The target is the bacterial quinol monooxygenase YgiN.

Target sequence: MKDETKSSGVATTPSPGPTPDPAPSPGEHPHRGVRVSGRDGAEGPKAFYIHIEALPGKEDQVVRMLEDILGCVEEEPATGPWYAVRYSQTTFGIFEVFPDLAGRQAHVEGGGGDIFRDVERMNALLAYPAHVHRLDVLMSKEVFARR

Starting antibody Fv, numbered sequentially along each chain: VH: QVQLQQSGAELVKPGASVKLSCKASGYDITEEAIYWVKQRPGQGLEWIGEIIEDLLYKNFNEKFKSKATLTVDKSSSTAYMQLSSLTSEDSAVYYCTRGEYFDYWGQGTLVTVSA VL: DIQMTQSPASLSVSVGETVTITCRASENINKELAWYQQKQGKSPQLLVYAASNLADGVPSRFSGSGSGTQYSLKINSLQSEDFGSYYCQHSVYFPLTFGGGTKLEIK

Folding the sequences together gives this model.
């Protein structure tokens, strides 16, 4: 199993160390769907990093969920860049950037946010709550301008 | 510095509703989860539910889902919990607390339901 | 619901003694466990988060440990201000649940 250490970049609350412990065994009890860490600092560009751990056997459905989110994001003028990434067979992430808090709030209010607020769906697909990290963007470089 | 200031004690009749407040200072109330916790004498602590305003997220202990309503008013930096259809089982101290690990707590609000 | 079983339920000890309080979860909670202190008539206060991390301002005589289903809070060289009730709490499953508490009294 590859060590998928969650980025510990801008944790602003008491938080666990950079390497999370092994996942708890799937149980009969629902998880909270989403957990959140970090705080917003100064004005400027904002981001989310979202750590996503799929239940074994649900990986393809998580990819479809990510495709659904992309469909919502493509209609959001203030969301971008946006990346859905795969770190291992069951570990995924989203890194997404916004020009300011208002842009990030519009994203939260959009269809992608509705998907994460669906706690039943999150329990059906994910071994843990999706871990949303609030981030300030300190610096960036664009390396490709067309697709 | 972070503080959570809760409203004063309530004496209410069975069947009524009560709205408890939790005023936050020292941080942006919308960024941290606000949790509500019930404590009856001799019965320990029970988690009621949570609200994360800037994610438009709420969730509840099933035991309290029809009992409690959670809101946040950003302009007054105040979280609210309304308890409905009160019974004597609802007599307790209610706390608000914040953050991933409950790092700050309000002082508690005593609710007494008396026929 | 995840059952959080604390022991002992109460303990009578003298200042200067070392105390260990245990908390057992009915299922693996992967170190998503916190400890709180509640003094008589006051709200709870965070002592330990994520099983072993000391909250800001908490004296180093407190320490947390454990993994899986078994967790402990240790208080070295007990001080007079340490008397009160102690609760563990898990945060990975719904509902979030607390242990039944441990009352620490002066002998």
């Amino acid at each position: 199993m590859k060590d998928e250490t969650k980025s510990s970049g801008v944790a602003t609350t008491p938080s666990p160390g950079p390497t999370p412990d092994p996942a708890p065994s799937p149980g009969e009890h629902p998880h909270r769907g989403v957990r959140v860490s970090g705080r917003d600092g100064a004005e400027g560009p904002k981001a989310f990093y979202i750590h996503i751990e799929a239940l074994p056997g649900k990986e393809d459905q998580v990819v479809r969920m990510l495709e659904d989110i992309l469909g919502c994001v493509e209609e959001e003028p203030a969301t971008g860049p946006w990346y859905a990434v795969r770190y291992s067979q069951t570990t995924f992430g989203i890194f997404e950037v916004f020009p300011d808090l208002a842009g990030r709030q519009a994203h939260v209010e959009g269809g992608g946010g509705d998907i994460f607020r669906d706690v039943e769906r999150m329990n059906a697909l994910l071994a843990y709550p999706a871990h949303v990290h609030r981030l300030d963007v300190l610096m960036s470089k664009e390396v490709f301008a067309r697709r | 510095q972070v503080q959570l200031q809760q409203s004063g004690a309530e004496l209410v009749k069975p069947g009524a509703s009560v709205k408890l407040s939790c005023k936050a200072s020292g941080y942006d109330i919308t960024e941290e989860a606000i949790y509500w916790v019930k404590q009856r004498p001799g019965q320990g602590l029970e988690w009621i539910g949570e609200i994360i305003e800037d994610l438009l997220y709420k969730n509840f202990n099933e035991k309290f889902k029809s009992k409690a309503t959670l809101t946040v008013d950003k302009s007054s930096s105040t979280a609210y919990m309304q308890l409905s259809s009160l019974t004597s089982e609802d007599s307790a101290v209610y706390y608000c607390t914040r953050g991933e690990y409950f790092d700050y707590w309000g002082q508690g609000t005593l609710v007494t339901v008396s026929a | 619901d995840i059952q959080m079983t604390q022991s002992p339920a109460s303990l009578s000890v003298s200042v200067g003694e070392t105390v260990t309080i245990t908390c057992r979860a009915s299922e693996n909670i992967n170190k998503e466990l916190a400890w709180y202190q509640q003094k008589q008539g006051k709200s709870p206060q965070l002592l330990v988060y994520a099983a072993s991390n000391l909250a800001d301002g908490v004296p180093s005589r407190f320490s947390g440990s454990g993994s899986g289903t078994q967790y402990s809070l240790k208080i070295n060289s007990l001080q007079s201000e340490d008397f009160g009730s102690y609760y563990c709490q898990h945060s990975v499953y719904f509902p979030l649940t607390f242990g039944g508490g441990t009352k620490l009294e002066i002998k």

All structures and outcomes described here are predictions from a structural model, plausible but untested by experiment.

## Candidate 1: VH Leu55→Phe/Tyr57→Trp

In CDR-H2, VH Leu55 rests against target Val36 and Phe48, while VH Tyr57 hydrogen-bonds to the backbone of target Arg32. Replacing both is predicted to impair binding, so the starting design remains the current lead.

Phe55 additionally reaches target Val108 and Val132. Trp57 lies against target Arg32, Arg117 and Val119 but lacks the hydrogen bond. That loss may outweigh the added packing, although the paired substitutions cannot be judged separately.

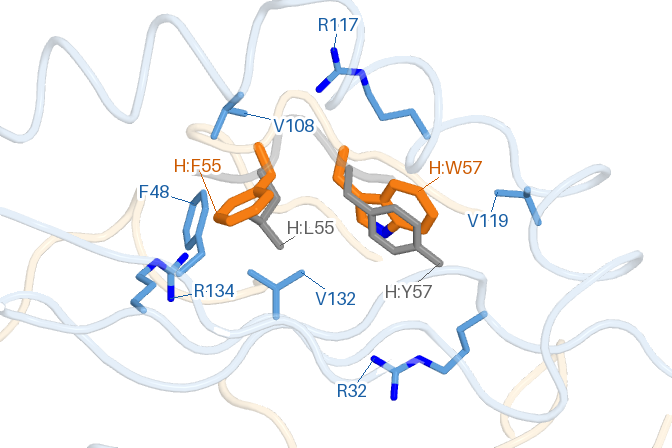
VH Leu55→Phe/Tyr57→Trp, with old side chains in gray, new ones in orange, and target residues including Arg32, Phe48 and Val108 in blue. Only one of the repeated predictions is pictured each time, with dashes for its possible hydrogen bonds; a bond that most other predictions lack is treated as absent in the text.

## Candidate 2: VH Asp54→Arg

VH Asp54, in CDR-H2, forms a salt bridge with target Arg134 and sits near the like charge of target Asp40. With arginine here, the design is expected to be a far weaker binder and is set aside.

The model finds no reliable placement for this candidate, so new contacts cannot be assigned. The charge reversal probably turns attraction to Arg134 into repulsion.

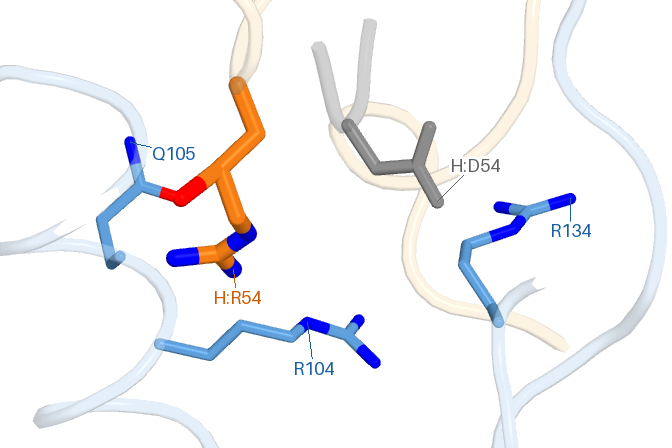
VH Asp54→Arg, shown with target Arg104, Gln105 and Arg134.

## Candidate 3: VL Glu27→Tyr

In CDR-L1, VL Glu27 hydrogen-bonds to target His29. The tyrosine variant is predicted to bind better and becomes the current lead.

Tyr27 trades that bond for packing against target Glu28 and His29. Elsewhere, VL Tyr93 gains contact with target His31, and VH Glu31 stops packing against target Asp40. An aromatic face seems to suit this loop, and removing a negative charge near Glu28 may also help.

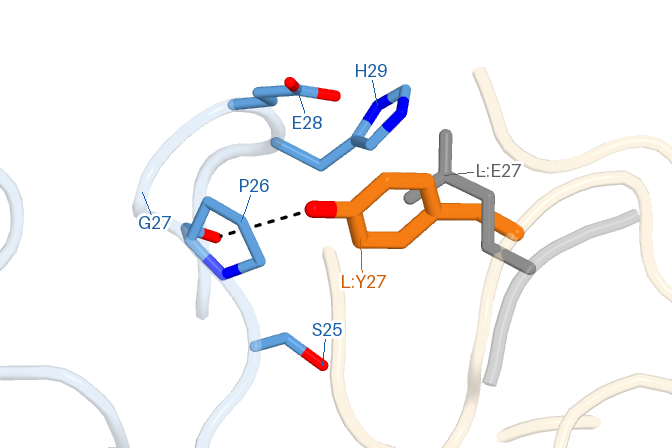
VL Glu27→Tyr beside the target segment from Ser25 to His29.

## Candidate 4: VH Glu31→Val

VH Glu31, in CDR-H1, lies against target Arg39, and its backbone hydrogen-bonds to target Arg134. Valine makes the design less likely to bind, by the model, and glutamate stays.

The backbone bond survives, but the Arg39 contact disappears, the Fv shifts, and VL Phe94 loses its packing against target His31 and Arg32. A short, branched side chain probably lacks the reach and charge that suit Arg39.

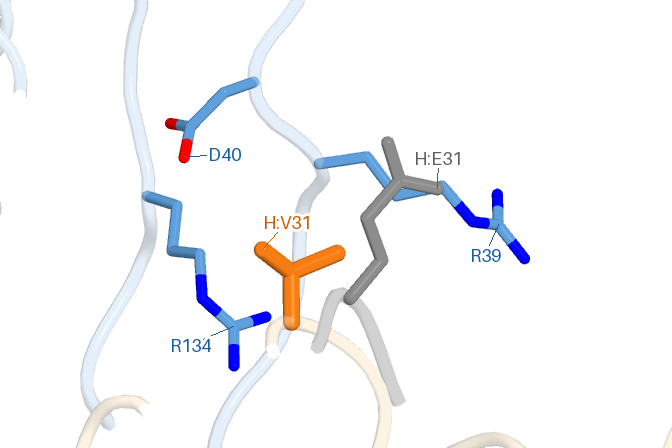
VH Glu31→Val with target Arg39, Asp40 and Arg134.

## Candidate 5: VH Tyr57→Lys

This substitution replaces the CDR-H2 tyrosine that hydrogen-bonds to the backbone of target Arg32. It is predicted to impair binding severely, and the current lead stands.

Lys57 touches target Val34 but does not preserve the bond, and a new backbone-to-backbone bond between VL Val92 and target Arg32 does not compensate. Both replacements at position 57 lose the same interaction, suggesting that the tyrosine hydroxyl matters. Lysine also brings positive charge toward an arginine-rich surface.

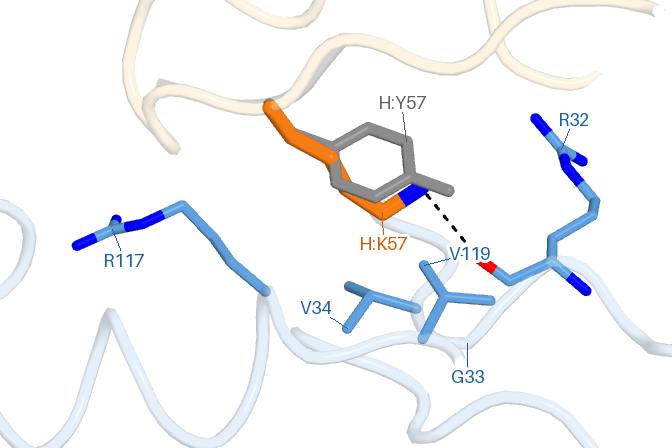
VH Tyr57→Lys with target Arg32, Val34, Arg117 and Val119.

## Candidate 6: VL Tyr27→Phe

VL Tyr27 contacts target Glu28 and His29, and phenylalanine removes only its hydroxyl. Predicted binding is essentially unchanged, so tyrosine is retained.

Phe27 keeps the His29 contact and gives up Glu28. The ring against His29 therefore appears to be the useful feature, with the hydroxyl contributing little.

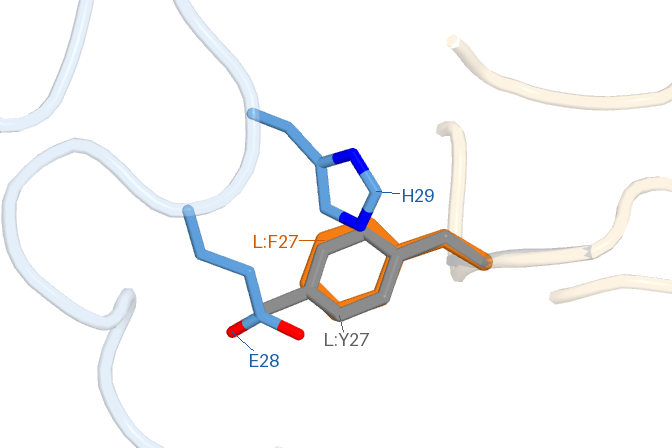
VL Tyr27→Phe near target Glu28 and His29, with the old binder superimposed on the new pose.

## Candidate 7: VL Ala50→Leu

VL Ala50, in CDR-L2, makes no persistent contact with the target. The leucine variant is expected to bind about as well as the current lead and is not carried forward.

Leu50 only grazes target Val10, while VH Glu100 gains packing against target Arg35. The larger side chain probably buries too little surface to matter.

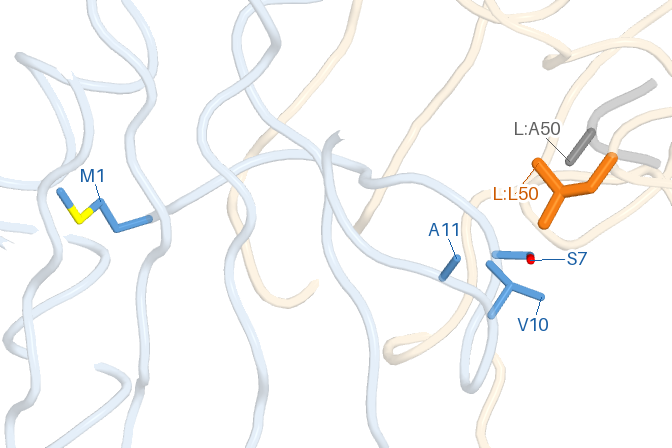
VL Ala50→Leu with target Met1, Ser7, Val10 and Ala11.

## Candidate 8: VH Leu55→Phe/VL Tyr93→Arg

VH Leu55 touches target Val36 and Phe48 and hydrogen-bonds through its backbone to target Arg117. VL Tyr93, in CDR-L3, lies against target His29 and His31. The doubly substituted design is expected to be a stronger binder and becomes the current lead.

Phe55 keeps the leucine's interactions and extends its packing to target Val34, Val108, Phe116, Arg117 and Val132, apparently filling a largely hydrophobic pocket between strands and helices. Arg93 retains the histidine contacts and adds hydrogen bonds to the target backbone at His29 and Ala127, while VL Tyr27 loses touch with target Glu28. Fuller packing and new hydrogen bonds could both contribute, but neither substitution is tested alone.

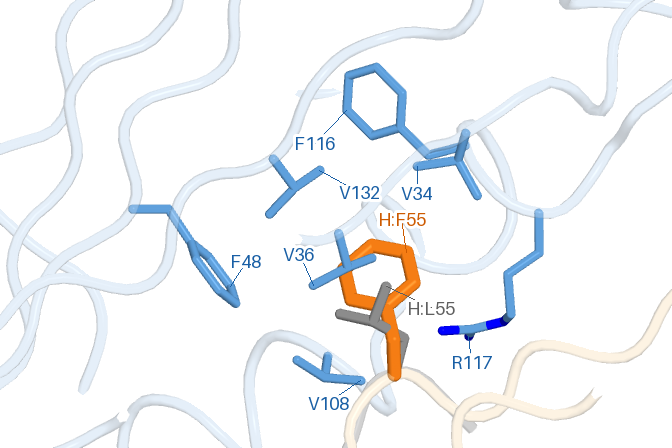
VH Leu55→Phe among target Val34, Val36, Phe48, Val108, Phe116, Arg117 and Val132.

## Candidate 9: VL Asn30→Tyr

VL Asn30, in CDR-L1, touches target Asp21, Pro22 and Pro24 in the starting design but has no stable partner in the current lead. By the model, tyrosine leaves the design about as likely to bind, and asparagine stays.

The Fv shifts, yet Tyr30 finds no lasting contact either. The nearby proline-rich stretch of the target may be too mobile to offer a firm surface.

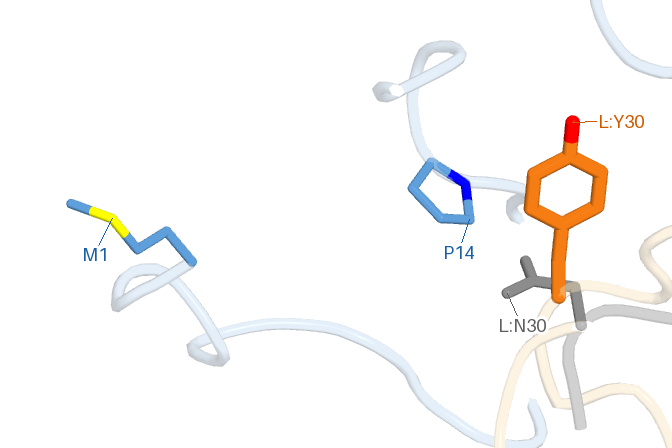
VL Asn30→Tyr with target Met1 and Pro14.

## Candidate 10: VH Phe55→Thr/VL Phe94→Val

VH Phe55 occupies the hydrophobic pocket. VL Phe94, in CDR-L3, rests on target Pro30 and His31 and shares a backbone-to-backbone hydrogen bond with Pro30. With both rings replaced, the candidate is predicted to bind far worse and is dropped.

No dependable arrangement of the complex emerges. Small, polar threonine plausibly leaves the pocket underfilled, but a contribution from Val94 cannot be excluded.

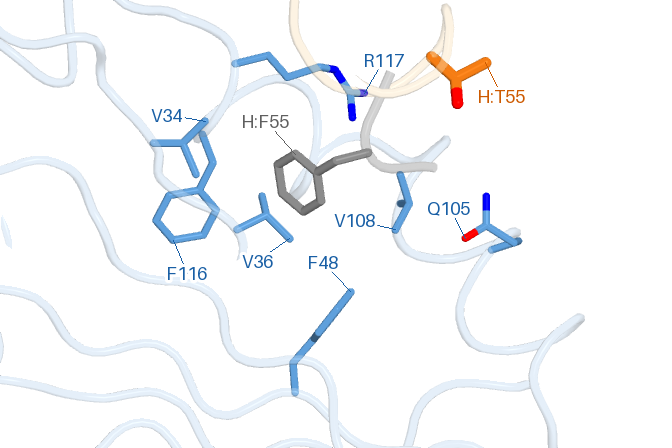
VH Phe55→Thr, with the variant superimposed on the earlier pose, among target residues including Val36, Phe48, Val108 and Phe116.

## Candidate 11: VH Glu50→Asp

VH Glu50, in CDR-H2, forms a salt bridge with target Arg32, and aspartate offers the same charge on a shorter side chain. The result is expected to be a weaker binder, so glutamate is kept.

Asp50 still makes the bridge, but the Fv moves. VH Ile52 loses target Val36, and VH Glu31 loses its packing against target Arg39 and its bond to the target backbone at Asp40, although VH Tyr57 gains target Val119. Holding the bridge with a shorter reach may pull other contacts apart.

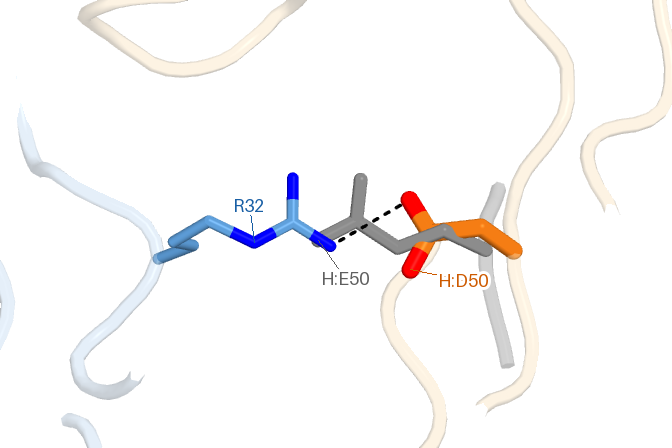
VH Glu50→Asp beside target Arg32.

## Candidate 12: VL Phe94→Lys

Here VL Phe94, which lies against target Pro30 and His31, changes alone. Lysine is predicted to make little difference to binding, and the current lead is unchanged.

Lys94 keeps both the backbone bond and the packing with Pro30 but loses His31. The Fv shifts, and VL Leu96 meets target Arg32. An aromatic ring thus seems unnecessary at position 94, perhaps because the backbone supplies much of the interaction.

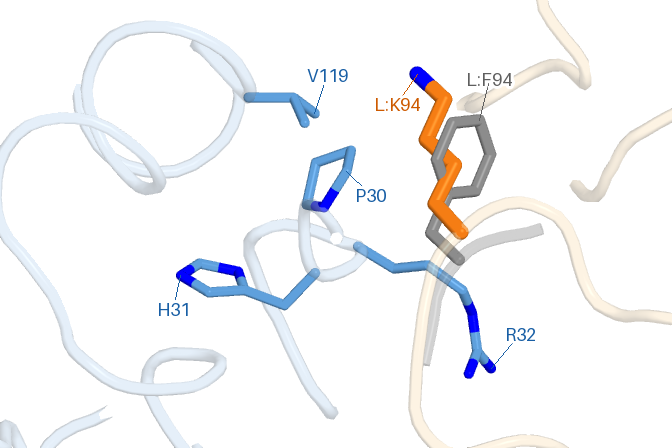
VL Phe94→Lys with target Pro30, His31, Arg32 and Val119.

## Candidate 13: VH Asp54→Val

In the current lead, VH Asp54 pairs with target Arg134, lies near target Asp40, and hydrogen-bonds through its backbone to target Gln105. The valine variant is predicted to bind worse and is not adopted.

Val54 merely rests against Arg134. The Fv shifts, and VH Glu31 loses its bond to the Asp40 backbone. Together with candidate 2, this suggests that the salt bridge outweighs any repulsion from Asp40: removing the charge is costly, and reversing it appears more so.

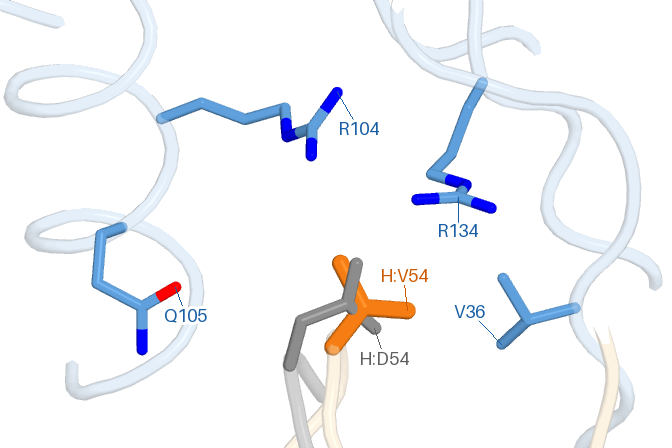
VH Asp54→Val with target Val36, Arg104, Gln105 and Arg134.

## Candidate 14: VL Phe94→Arg

Arginine replaces the VL Phe94 ring that contacts target Pro30 and His31. This substitution is predicted to improve binding and is carried forward.

Arg94 preserves the backbone bond to Pro30 and now lies against target Arg32, despite their like charges. Flat guanidinium groups can stack, which might explain why arginine helps where lysine does not, but the contacts alone do not establish this.

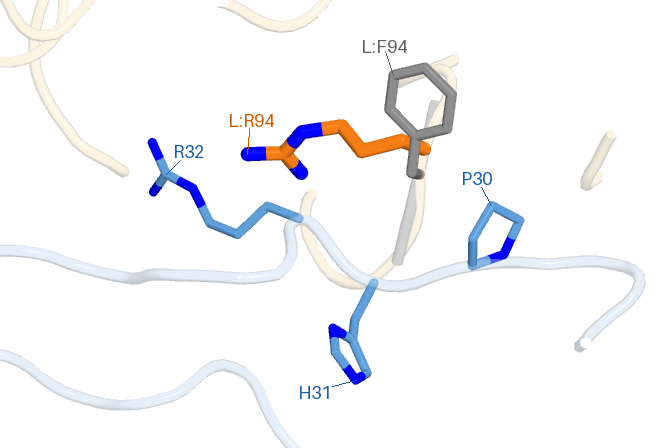
VL Phe94→Arg with target Pro30, His31 and Arg32.

## The resulting design

Candidate 14 is the best design overall. It carries VH Leu55→Phe and VL Glu27→Tyr/Tyr93→Arg/Phe94→Arg, has a confidently modelled interface, and is predicted to bind far better than the starting Fv.

Final sequence: VH: QVQLQQSGAELVKPGASVKLSCKASGYDITEEAIYWVKQRPGQGLEWIGEIIEDFLYKNFNEKFKSKATLTVDKSSSTAYMQLSSLTSEDSAVYYCTRGEYFDYWGQGTLVTVSA VL: DIQMTQSPASLSVSVGETVTITCRASYNINKELAWYQQKQGKSPQLLVYAASNLADGVPSRFSGSGSGTQYSLKINSLQSEDFGSYYCQHSVRRPLTFGGGTKLEIK

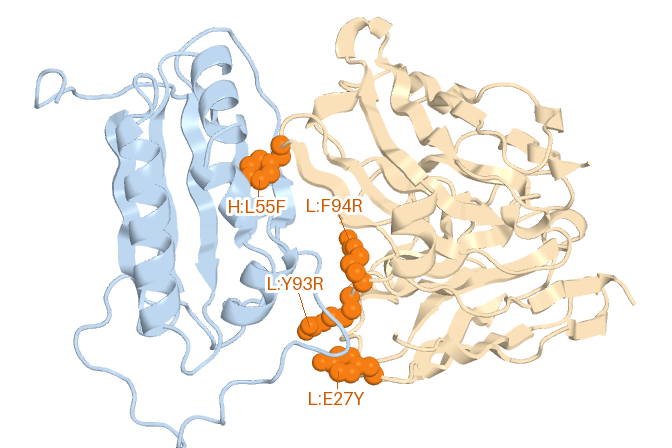
The final complex, with the target in pale blue, the binder in pale orange, and side chains that differ from the start as orange spheres.

## What YgiN wants from a binder

The predictions favor a hydrophobic CDR-H2 center surrounded by well-placed polar groups. A large nonpolar side chain such as VH Phe55 suits the pocket around target Val36, Phe48 and Val108, while VH Tyr57 bonds to the target backbone. Acidic residues meet the target's arginines: VH Glu50 with Arg32, VH Asp54 with Arg134, VH Glu31 with Arg39, and VH Glu100, which is never varied, with Arg35.

Along the target loop from His29 to Arg32, the model favors an aromatic ring at VL position 27 and arginine at VL position 94. VL Arg93 adds hydrogen bonding to that loop's backbone, though its benefit is seen only together with VH Phe55.

The predictions argue against removing the charge of VH Glu31 or Asp54, reversing that of Asp54, shortening VH Glu50, replacing VH Tyr57 and, probably, shrinking VH Phe55. Added bulk at VL positions 30 and 50 brings no predicted gain.